Side-chain substitutions in an antibody Fv against a putative sterol carrier protein

The target is a putative sterol carrier protein from Pseudogracilibacillus: MDIDRMPLNEIWQEIDRKANEQPILLKDMNATYSFTITGNDEGTYGLTFSDGIATVIDGGINDADCSLTMSVDNFRKLLQGNLNSATAFMTGRLKVKGNIGLALKLENLLKKYSL

The starting antibody Fv is: VH: EVQLQESGPSLVKPSQTLSLTCSVTGDSITEGHWSWIRKFPGNKLEYMGYIIYESFIHYHPSLKSRISITRDTSKNQHYLQLSSVTTEDTATYYCANTADKYWGEGTLVTVSA VL: DIVLTQSPATLSVTPGDSVSLSCRASQSIGDDLHWYQQKSHESPRLLIKYADELLSGIPSRFSGSGSGTDFTLSINSVETEDFGMYFCQQARDWTMTFGGGTKLEIK

Backbone model:
């Protein structure tokens, strides 16, 4: 999959498909995320994890447990395992509202998928 | 302007616990991270670990069994504890903040019998 | 751990010379490489973040370049205040590491 060339909406469709292909990886995930993606291909998306199921929500989630703001380029890096969320937060490449520990938990989960 | 200052003993005996305090003043950063870095004789730097809020702590794997980084938000202070020290832990210890843009002045700790 | 190898270990120059300091990573780190300066009896100072982003207040004679595994810090026309140690640091991994340093000294 060539994430660097995919439109953002197609990336989110692939996330929804891939995340549910291996539901055992999701069994300990129970959180809501909102993503505000900025730049030349922008959008707002939600991602919920509950009962071993991941759900993508176009338009985001109000009052998510963890709200993340990043450029589309940094979002692609995150999905490819090339963005360290801790240091990106420290330097401002990643803005977090809510629980930063959930952002890092998501980073670990994404590293288990081949995106 | 953010200022960081390390404090604690300058001499510690082997097998004891090294305890340092980082005091922060002029903090324009309400949410951030706190790092501890040390510089050995010979100019080698080691990133010992960091805490982001109270929800994420990362330690260098070689130190994980001996290190603790904690904080007291009411005192605007962060703490380093390193147990079971040896002479190999002799170093200048720094605390740092904001992507390691702001550093304390450093404090030399000598581990000697 | 991601190992950063800095070269040369020592660089002896005359003020006014232009120099380049090398940092090589043991694996690709993208642009997750920062440069620090440490003068005698001072704390380290962050000069450049993300390979090429010069921090505010750092003289424009400093610049950074590179990505992946090979990175360079350049100082155009070294001034006497620039002598000291220079360290690279990677931020790709949660376990962040420093290079061994390059000492910039007067010839």
């Amino acid at each position: 999959m060539d994430i660097d060339r995919m439109p953002l909406n197609e990336i989110w469709q692939e996330i929804d498909r891939k995340a549910n292909e291996q539901p055992i990886l999701l069994k300990d995930m129970n959180a809501t995320y909102s993503f505000t993606i900025t730049g030349n291909d922008e959008g707002t998306y939600g991602l919920t994890f509950s009962d071993g199921i991941a759900t993508v929500i176009d338009g985001g989630i109000n009052d998510a447990d963890c709200s993340l703001t990043m450029s589309v380029d940094n979002f692609r890096k995150l999905l490819q395992g090339n963005l360290n969320s801790a240091t990106a937060f420290m330097t401002g490449r990643l803005k977090v509202k809510g629980n930063i520990g959930l952002a890092l938990k998501l980073e670990n989960l994404l590293k288990k998928y081949s995106l | 302007e953010v200022q960081l200052q390390e404090s604690g003993p300058s001499l510690v005996k082997p097998s004891q616990t090294l305890s340092l305090t980082c005091s922060v003043t002029g903090d324009s950063i309400t949410e951030g991270h706190w790092s501890w870095i040390r510089k050995f004789p010979g100019n080698k730097l080691e990133y010992m670990g960091y805490i982001i809020y109270e929800s994420f702590i990362h330690y260098h794997p070689s130190l994980k069994s001996r290190i603790s980084i904690t904080r007291d938000t009411s005192k605007n202070q962060h703490y380093l504890q390193l147990s079971s020290v040896t002479t190999e832990d002799t170093a200048t210890y720094y605390c740092a903040n904001t992507a390691d843009k702001y550093w304390g002045e450093g404090t030399l700790v000598t581990v000697s019998a | 751990d991601i190992v950063l190898t800095q070269s040369p270990a020592t660089l002896s120059v005359t003020p006014g010379d232009s120099v380049s300091l090398s940092c090589r990573a043991s694996q690709s780190i993208g642009d997750d490489l920062h440069w620090y300066q440490q003068k005698s009896h001072e704390s380290p100072r962050l000069l450049i973040k993300y390979a090429d982003e010069l921090l505010s207040g750092i003289p424009s004679r400093f610049s950074g370049s590179g990505s992946g595994t090979d990175f360079t810090l350049s100082i155009n026309s070294v001034e006497t205040e620039d002598f000291g140690m220079y360290f690279c640091q990677q931020a790709r991994d949660w376990t962040m590491t420093f290079g061994g340093g390059t000492k910039l000294e007067i010839k």

The site centres on a helical stretch of the target, Ala86 to Thr91, which includes the hydrophobic Phe89 and Met90. Around it lie nonpolar Ile100 and Leu104, polar Asn82 and Asn84, and positively charged Lys77 and Arg93. Antibody residues are always marked VH or VL, and unmarked residues belong to the target. Numbering is sequential along each chain and follows no antibody scheme. All structures and binding effects here are computed, and would need confirming by experiment.

1. VH F56L/A99Y with VL Y50L is expected to be a much weaker binder than the starting design. Originally, VH Phe56 rests against Leu104, VH Ala99 against Met90 and Thr91, and VL Tyr50 against Thr91 and Arg93, with a hydrogen bond to Thr91. The mutant cannot be placed reliably on the target. Losing two aromatic rings or crowding a small position could be responsible, and the starting design is kept.

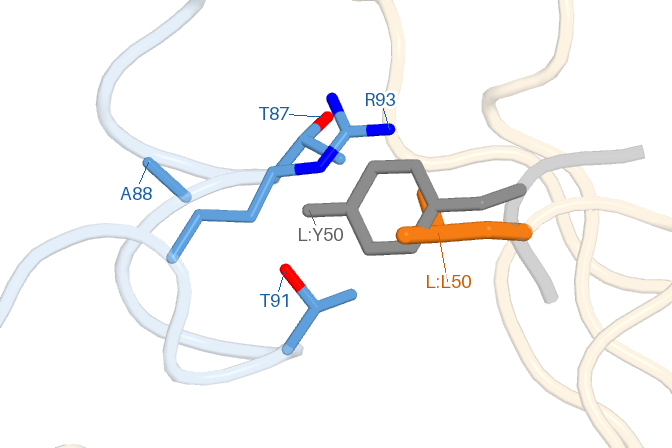
VL Y50L beside Thr87, Ala88, Thr91 and Arg93, with the old side chain in gray, the new one in orange and target residues in blue. Only one of the repeated predictions is pictured each time, with dashes for its possible hydrogen bonds; the discussion ignores those that don't recur across predictions.

2. For VH Y50Q/I52L with VL R92L, predicted binding is greatly reduced. In the starting design, VH Tyr50 and VH Ile52 both cover Ala86 and Met90, the isoleucine also reaches Phe89 and Ile100, and VL Arg92 hydrogen-bonds to Asn82. No dependable model of the new contacts emerges. A poorer fit over the hydrophobic patch is plausible, but the substitutions cannot be judged separately, and none is retained.

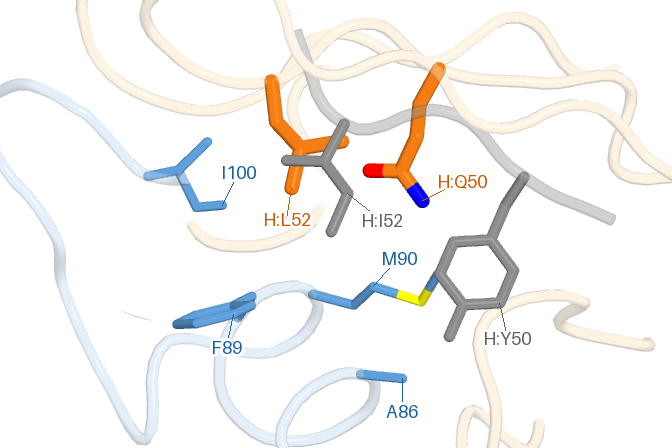
VH Y50Q/I52L near Ala86, Phe89, Met90 and Ile100.

3. VH A99S leaves predicted binding essentially unchanged. The serine still touches Thr91, and trades the alanine's packing against Met90 for a hydrogen bond to that residue's backbone. The exchange appears roughly even, so alanine stays.

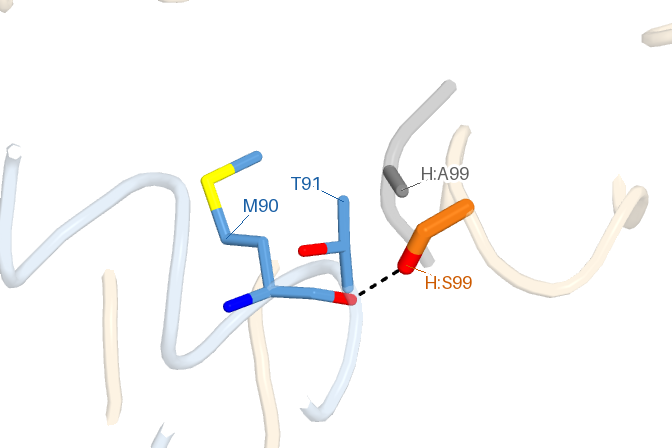
VH A99S next to Met90 and Thr91.

4. The VH H33W mutant is expected to be a far weaker binder. VH His33 lies against Met90, whereas the tryptophan version yields no trustworthy complex. The larger double ring may not fit in the space available, and the starting design remains the best design so far.

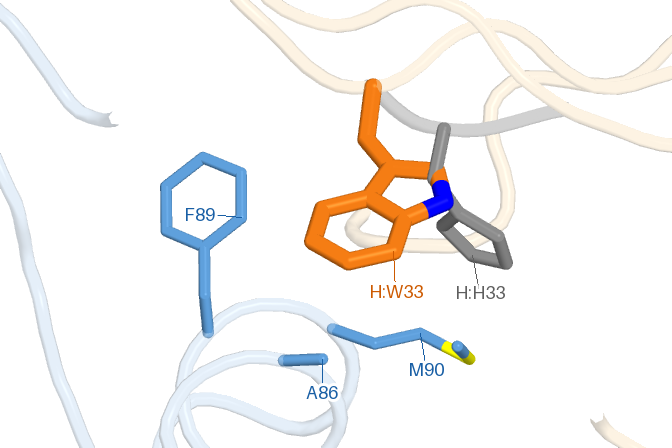
VH H33W with Ala86, Phe89 and Met90.

5. With VL A91S, predicted binding is improved. The serine keeps the backbone hydrogen bond to Thr87, but loses the one to Asn84 and the packing against Thr87. Neighbouring VL residues also give up contacts with Asn82, Asn84 and Glu107. Meanwhile, VH Phe56 gains contact with Ala86, and VH Ala99 forms a backbone-to-backbone hydrogen bond with Met90. The Fv may settle differently on the helix, though the local contacts do not explain the gain. This mutant becomes the best design so far.

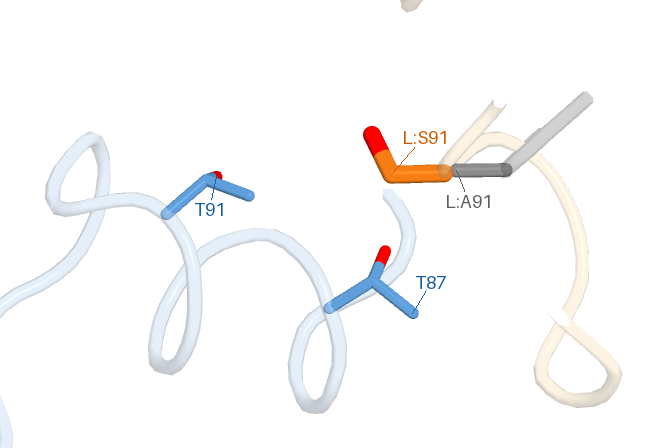
VL A91S beside Thr87 and Thr91.

6. Adding VH E31Y and VL W94N gives a mutant that is expected to be a stronger binder. VH position 31 makes no lasting target contact before or after. VL Asn94 preserves the tryptophan's hydrogen bond to Asn84 while giving up contact with Leu104, and VL Ser91 now packs against Thr87. A compact amide seems sufficient beside Asn84, but either substitution could account for the improvement. Both are carried forward.

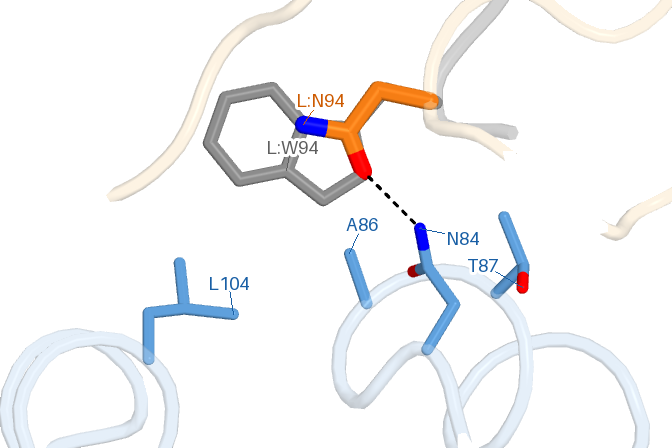
VL W94N among Asn84, Ala86, Thr87 and Leu104.

7. When VH Y50H/I52Y is combined with VL Y50H, predicted binding is sharply reduced. In the best design so far, VH Tyr50 touches Met90, VH Ile52 sits in the hydrophobic patch, and VL Tyr50 engages Thr91 and Arg93. The mutant's placement is too uncertain to read contacts from. Histidine offers less surface and reach than tyrosine, and a tyrosine may crowd the isoleucine's space, so any of these could contribute. All are dropped.

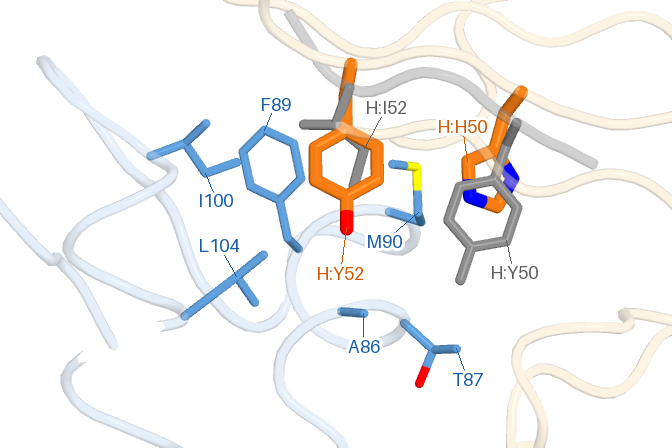
VH Y50H/I52Y facing Ala86, Phe89, Met90 and Ile100.

8. VH S35E/T98G with VL G30L is expected to be a stronger binder. VH Glu35 packs against Met90, which the serine only grazed, and VL Leu30 reaches Asn82, where glycine made no stable contact. VH position 98 remains marginal to Met90. Elsewhere, VH Tyr53 moves its hydrogen bond from the backbone of Val96 to that of Gly98, while VH His33 and VH Ala99 lose theirs to the Met90 backbone. Longer side chains may be filling gaps, although no substitution can be credited alone. This mutant is now the best design so far.

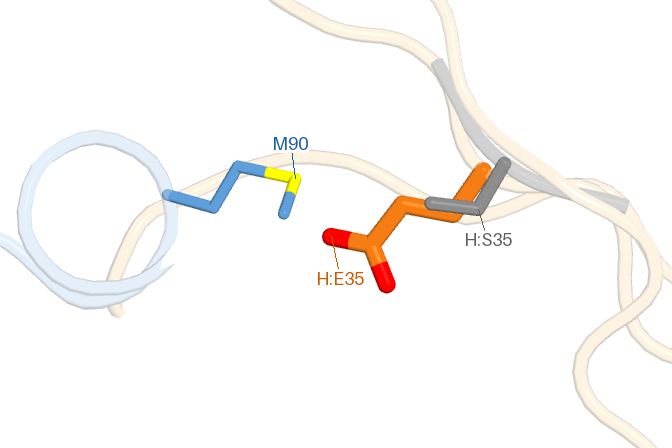
VH S35E alongside Met90.

9. After VH I29D, predicted binding is about the same. Neither side chain holds a contact with the target, which may explain why such a different chemistry is tolerated. The bond from VH Tyr53 to the Gly98 backbone disappears without evident cost. The substitution is not adopted.

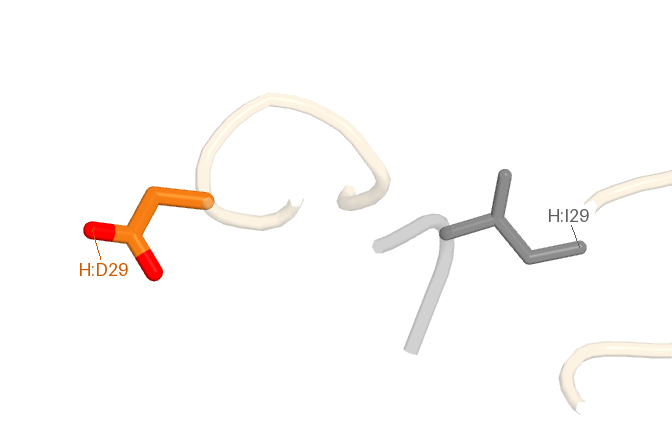
VH I29D, with the old binder laid onto the new pose and no target residue close enough to draw.

10. The mutant carrying VH H33G/W34Y and VL D93T is expected to be a weaker binder. VH His33 packs against Phe89 and Met90, which glycine hardly reaches. VH Tyr34 only brushes Met90, and VL position 93 stays at the fringe of Asn84 and Thr87. Backbone hydrogen bonds rearrange, with VL Arg92 losing its bond to Asn84, and VH Ala99 comes away from Thr91. Removing the histidine ring is a likely contributor, though it is not tested alone. The mutant is set aside.

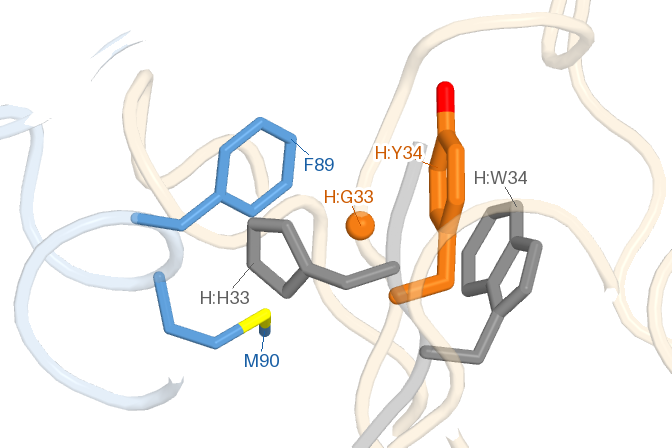
VH H33G/W34Y near Phe89 and Met90.

11. With VH H33G/I52F, predicted binding is reduced. Glycine again gives up most of the contact with Phe89 and Met90. VH Phe52 meets the same target residues as the isoleucine, but VH Tyr53 no longer rests on Phe89. Poorer coverage of Phe89 could explain the result, with either substitution contributing, and neither is kept.

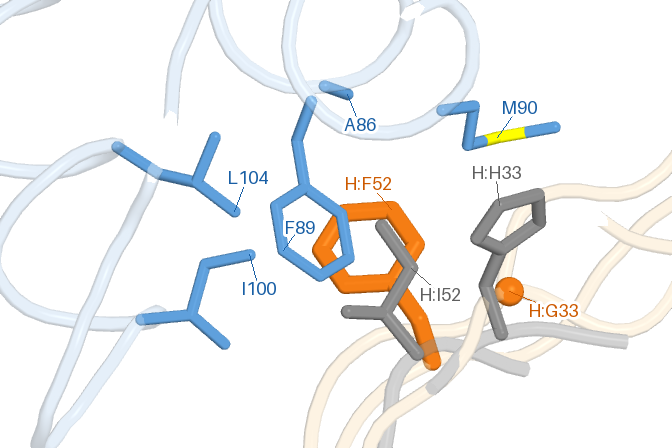
VH H33G/I52F with Ala86, Phe89, Met90, Ile100 and Leu104.

12. VH K101H with VL Y50W is expected to be a weaker binder. VH position 101 loses its faint contact with Met90. VL Trp50 spreads over Thr91, Gly92 and Arg93 but lacks the tyrosine's hydrogen bond to Thr91. New hydrogen bonds to the Met90 backbone and a salt bridge from VL Asp32 to Arg93 apparently do not compensate. The missing hydroxyl may matter, although the VH substitution cannot be excluded. The best design so far stands.

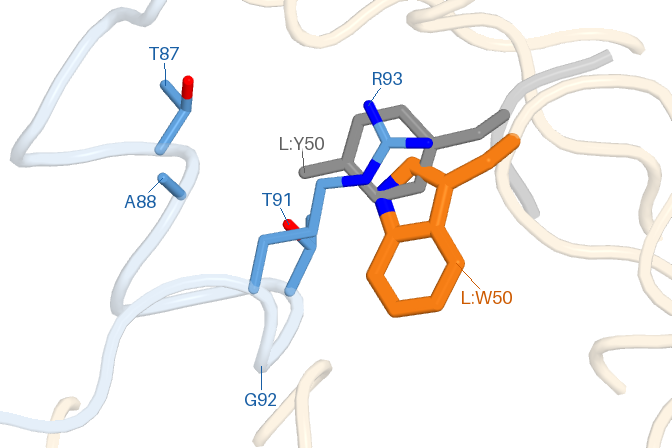
VL Y50W beside Thr91, Gly92 and Arg93.

13. For VL Y50D, predicted binding is reduced. The aspartate forms a salt bridge with Arg93, as does VL Asp32, but VL Glu53 loses its own. Both the tyrosine's packing and its hydrogen bond at Thr91 are gone. Arg93 already has acidic partners, so another probably adds too little to repay that loss. Tyrosine is retained.

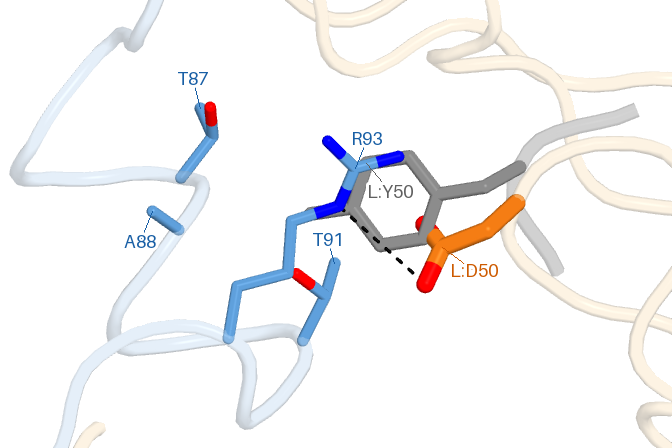
VL Y50D near Thr87, Ala88, Thr91 and Arg93.

14. VH A99S, now made in the best design so far, leaves predicted binding effectively unchanged. Serine touches Thr91 just as alanine does, while the bond from VH Tyr53 to Gly98 is lost. Either small side chain seems to suit this position, and alanine remains.

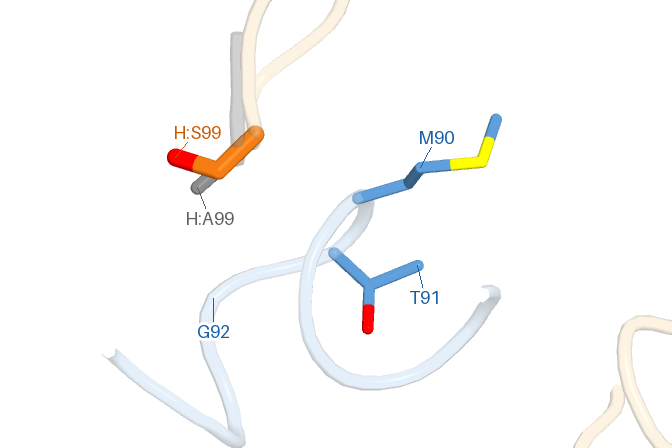
VH A99S with Met90, Thr91 and Gly92.

15. The VH G32D mutant is expected to bind about as well as the best design so far. Aspartate packs against Phe89, which glycine only skimmed, and VH Tyr53 loses its bond to Gly98. A charged group may gain little from meeting a nonpolar ring. The substitution is not carried forward.

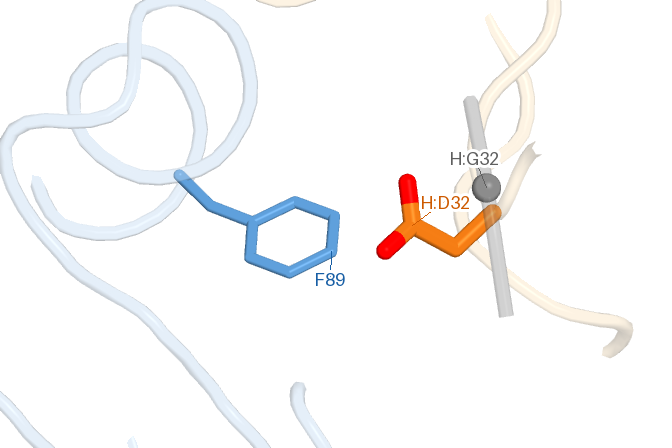
VH G32D next to Phe89.

The best design overall is mutant 8, which carries VH E31Y/S35E/T98G and VL G30L/A91S/W94N and is expected to be a much stronger binder than the starting design. Its sequence is: VH: EVQLQESGPSLVKPSQTLSLTCSVTGDSITYGHWEWIRKFPGNKLEYMGYIIYESFIHYHPSLKSRISITRDTSKNQHYLQLSSVTTEDTATYYCANGADKYWGEGTLVTVSA VL: DIVLTQSPATLSVTPGDSVSLSCRASQSILDDLHWYQQKSHESPRLLIKYADELLSGIPSRFSGSGSGTDFTLSINSVETEDFGMYFCQQSRDNTMTFGGGTKLEIK

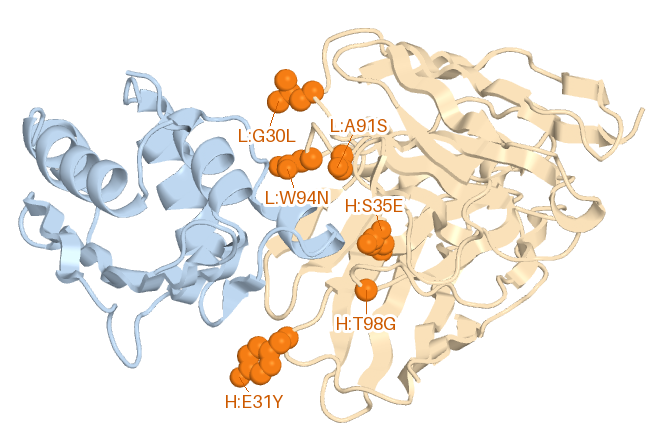
The whole final complex, with the target in pale blue, the binder in pale orange and side chains that differ from the start as orange spheres.

The predictions favor a close-fitting cover over the target's hydrophobic patch around Phe89 and Met90. It comes from a modest ring at VH His33, a branched aliphatic side chain at VH Ile52, and aromatics at VH Tyr50, VH Tyr53 and VH Phe56, with VH Glu35 and VL Met96 also meeting Met90. Several of these were varied only in combination or not at all, so their individual requirements remain uncertain. Beside Thr91, alanine and serine serve about equally at VH position 99.

On the polar side, the predictions favor VL Tyr50, which both packs against and hydrogen-bonds to Thr91. Acidic VL Asp31 and VL Glu53 pair with Arg93, and the former also with Lys77. Small polar VL Ser91 and VL Asn94 meet Thr87 and Asn84, while VL Leu30 reaches Asn82. The models argue against tryptophan, and probably glycine, at VH position 33, against reshaping VH positions 50 and 52 together, and against trading VL Tyr50's hold on Thr91 for extra charge or bulk.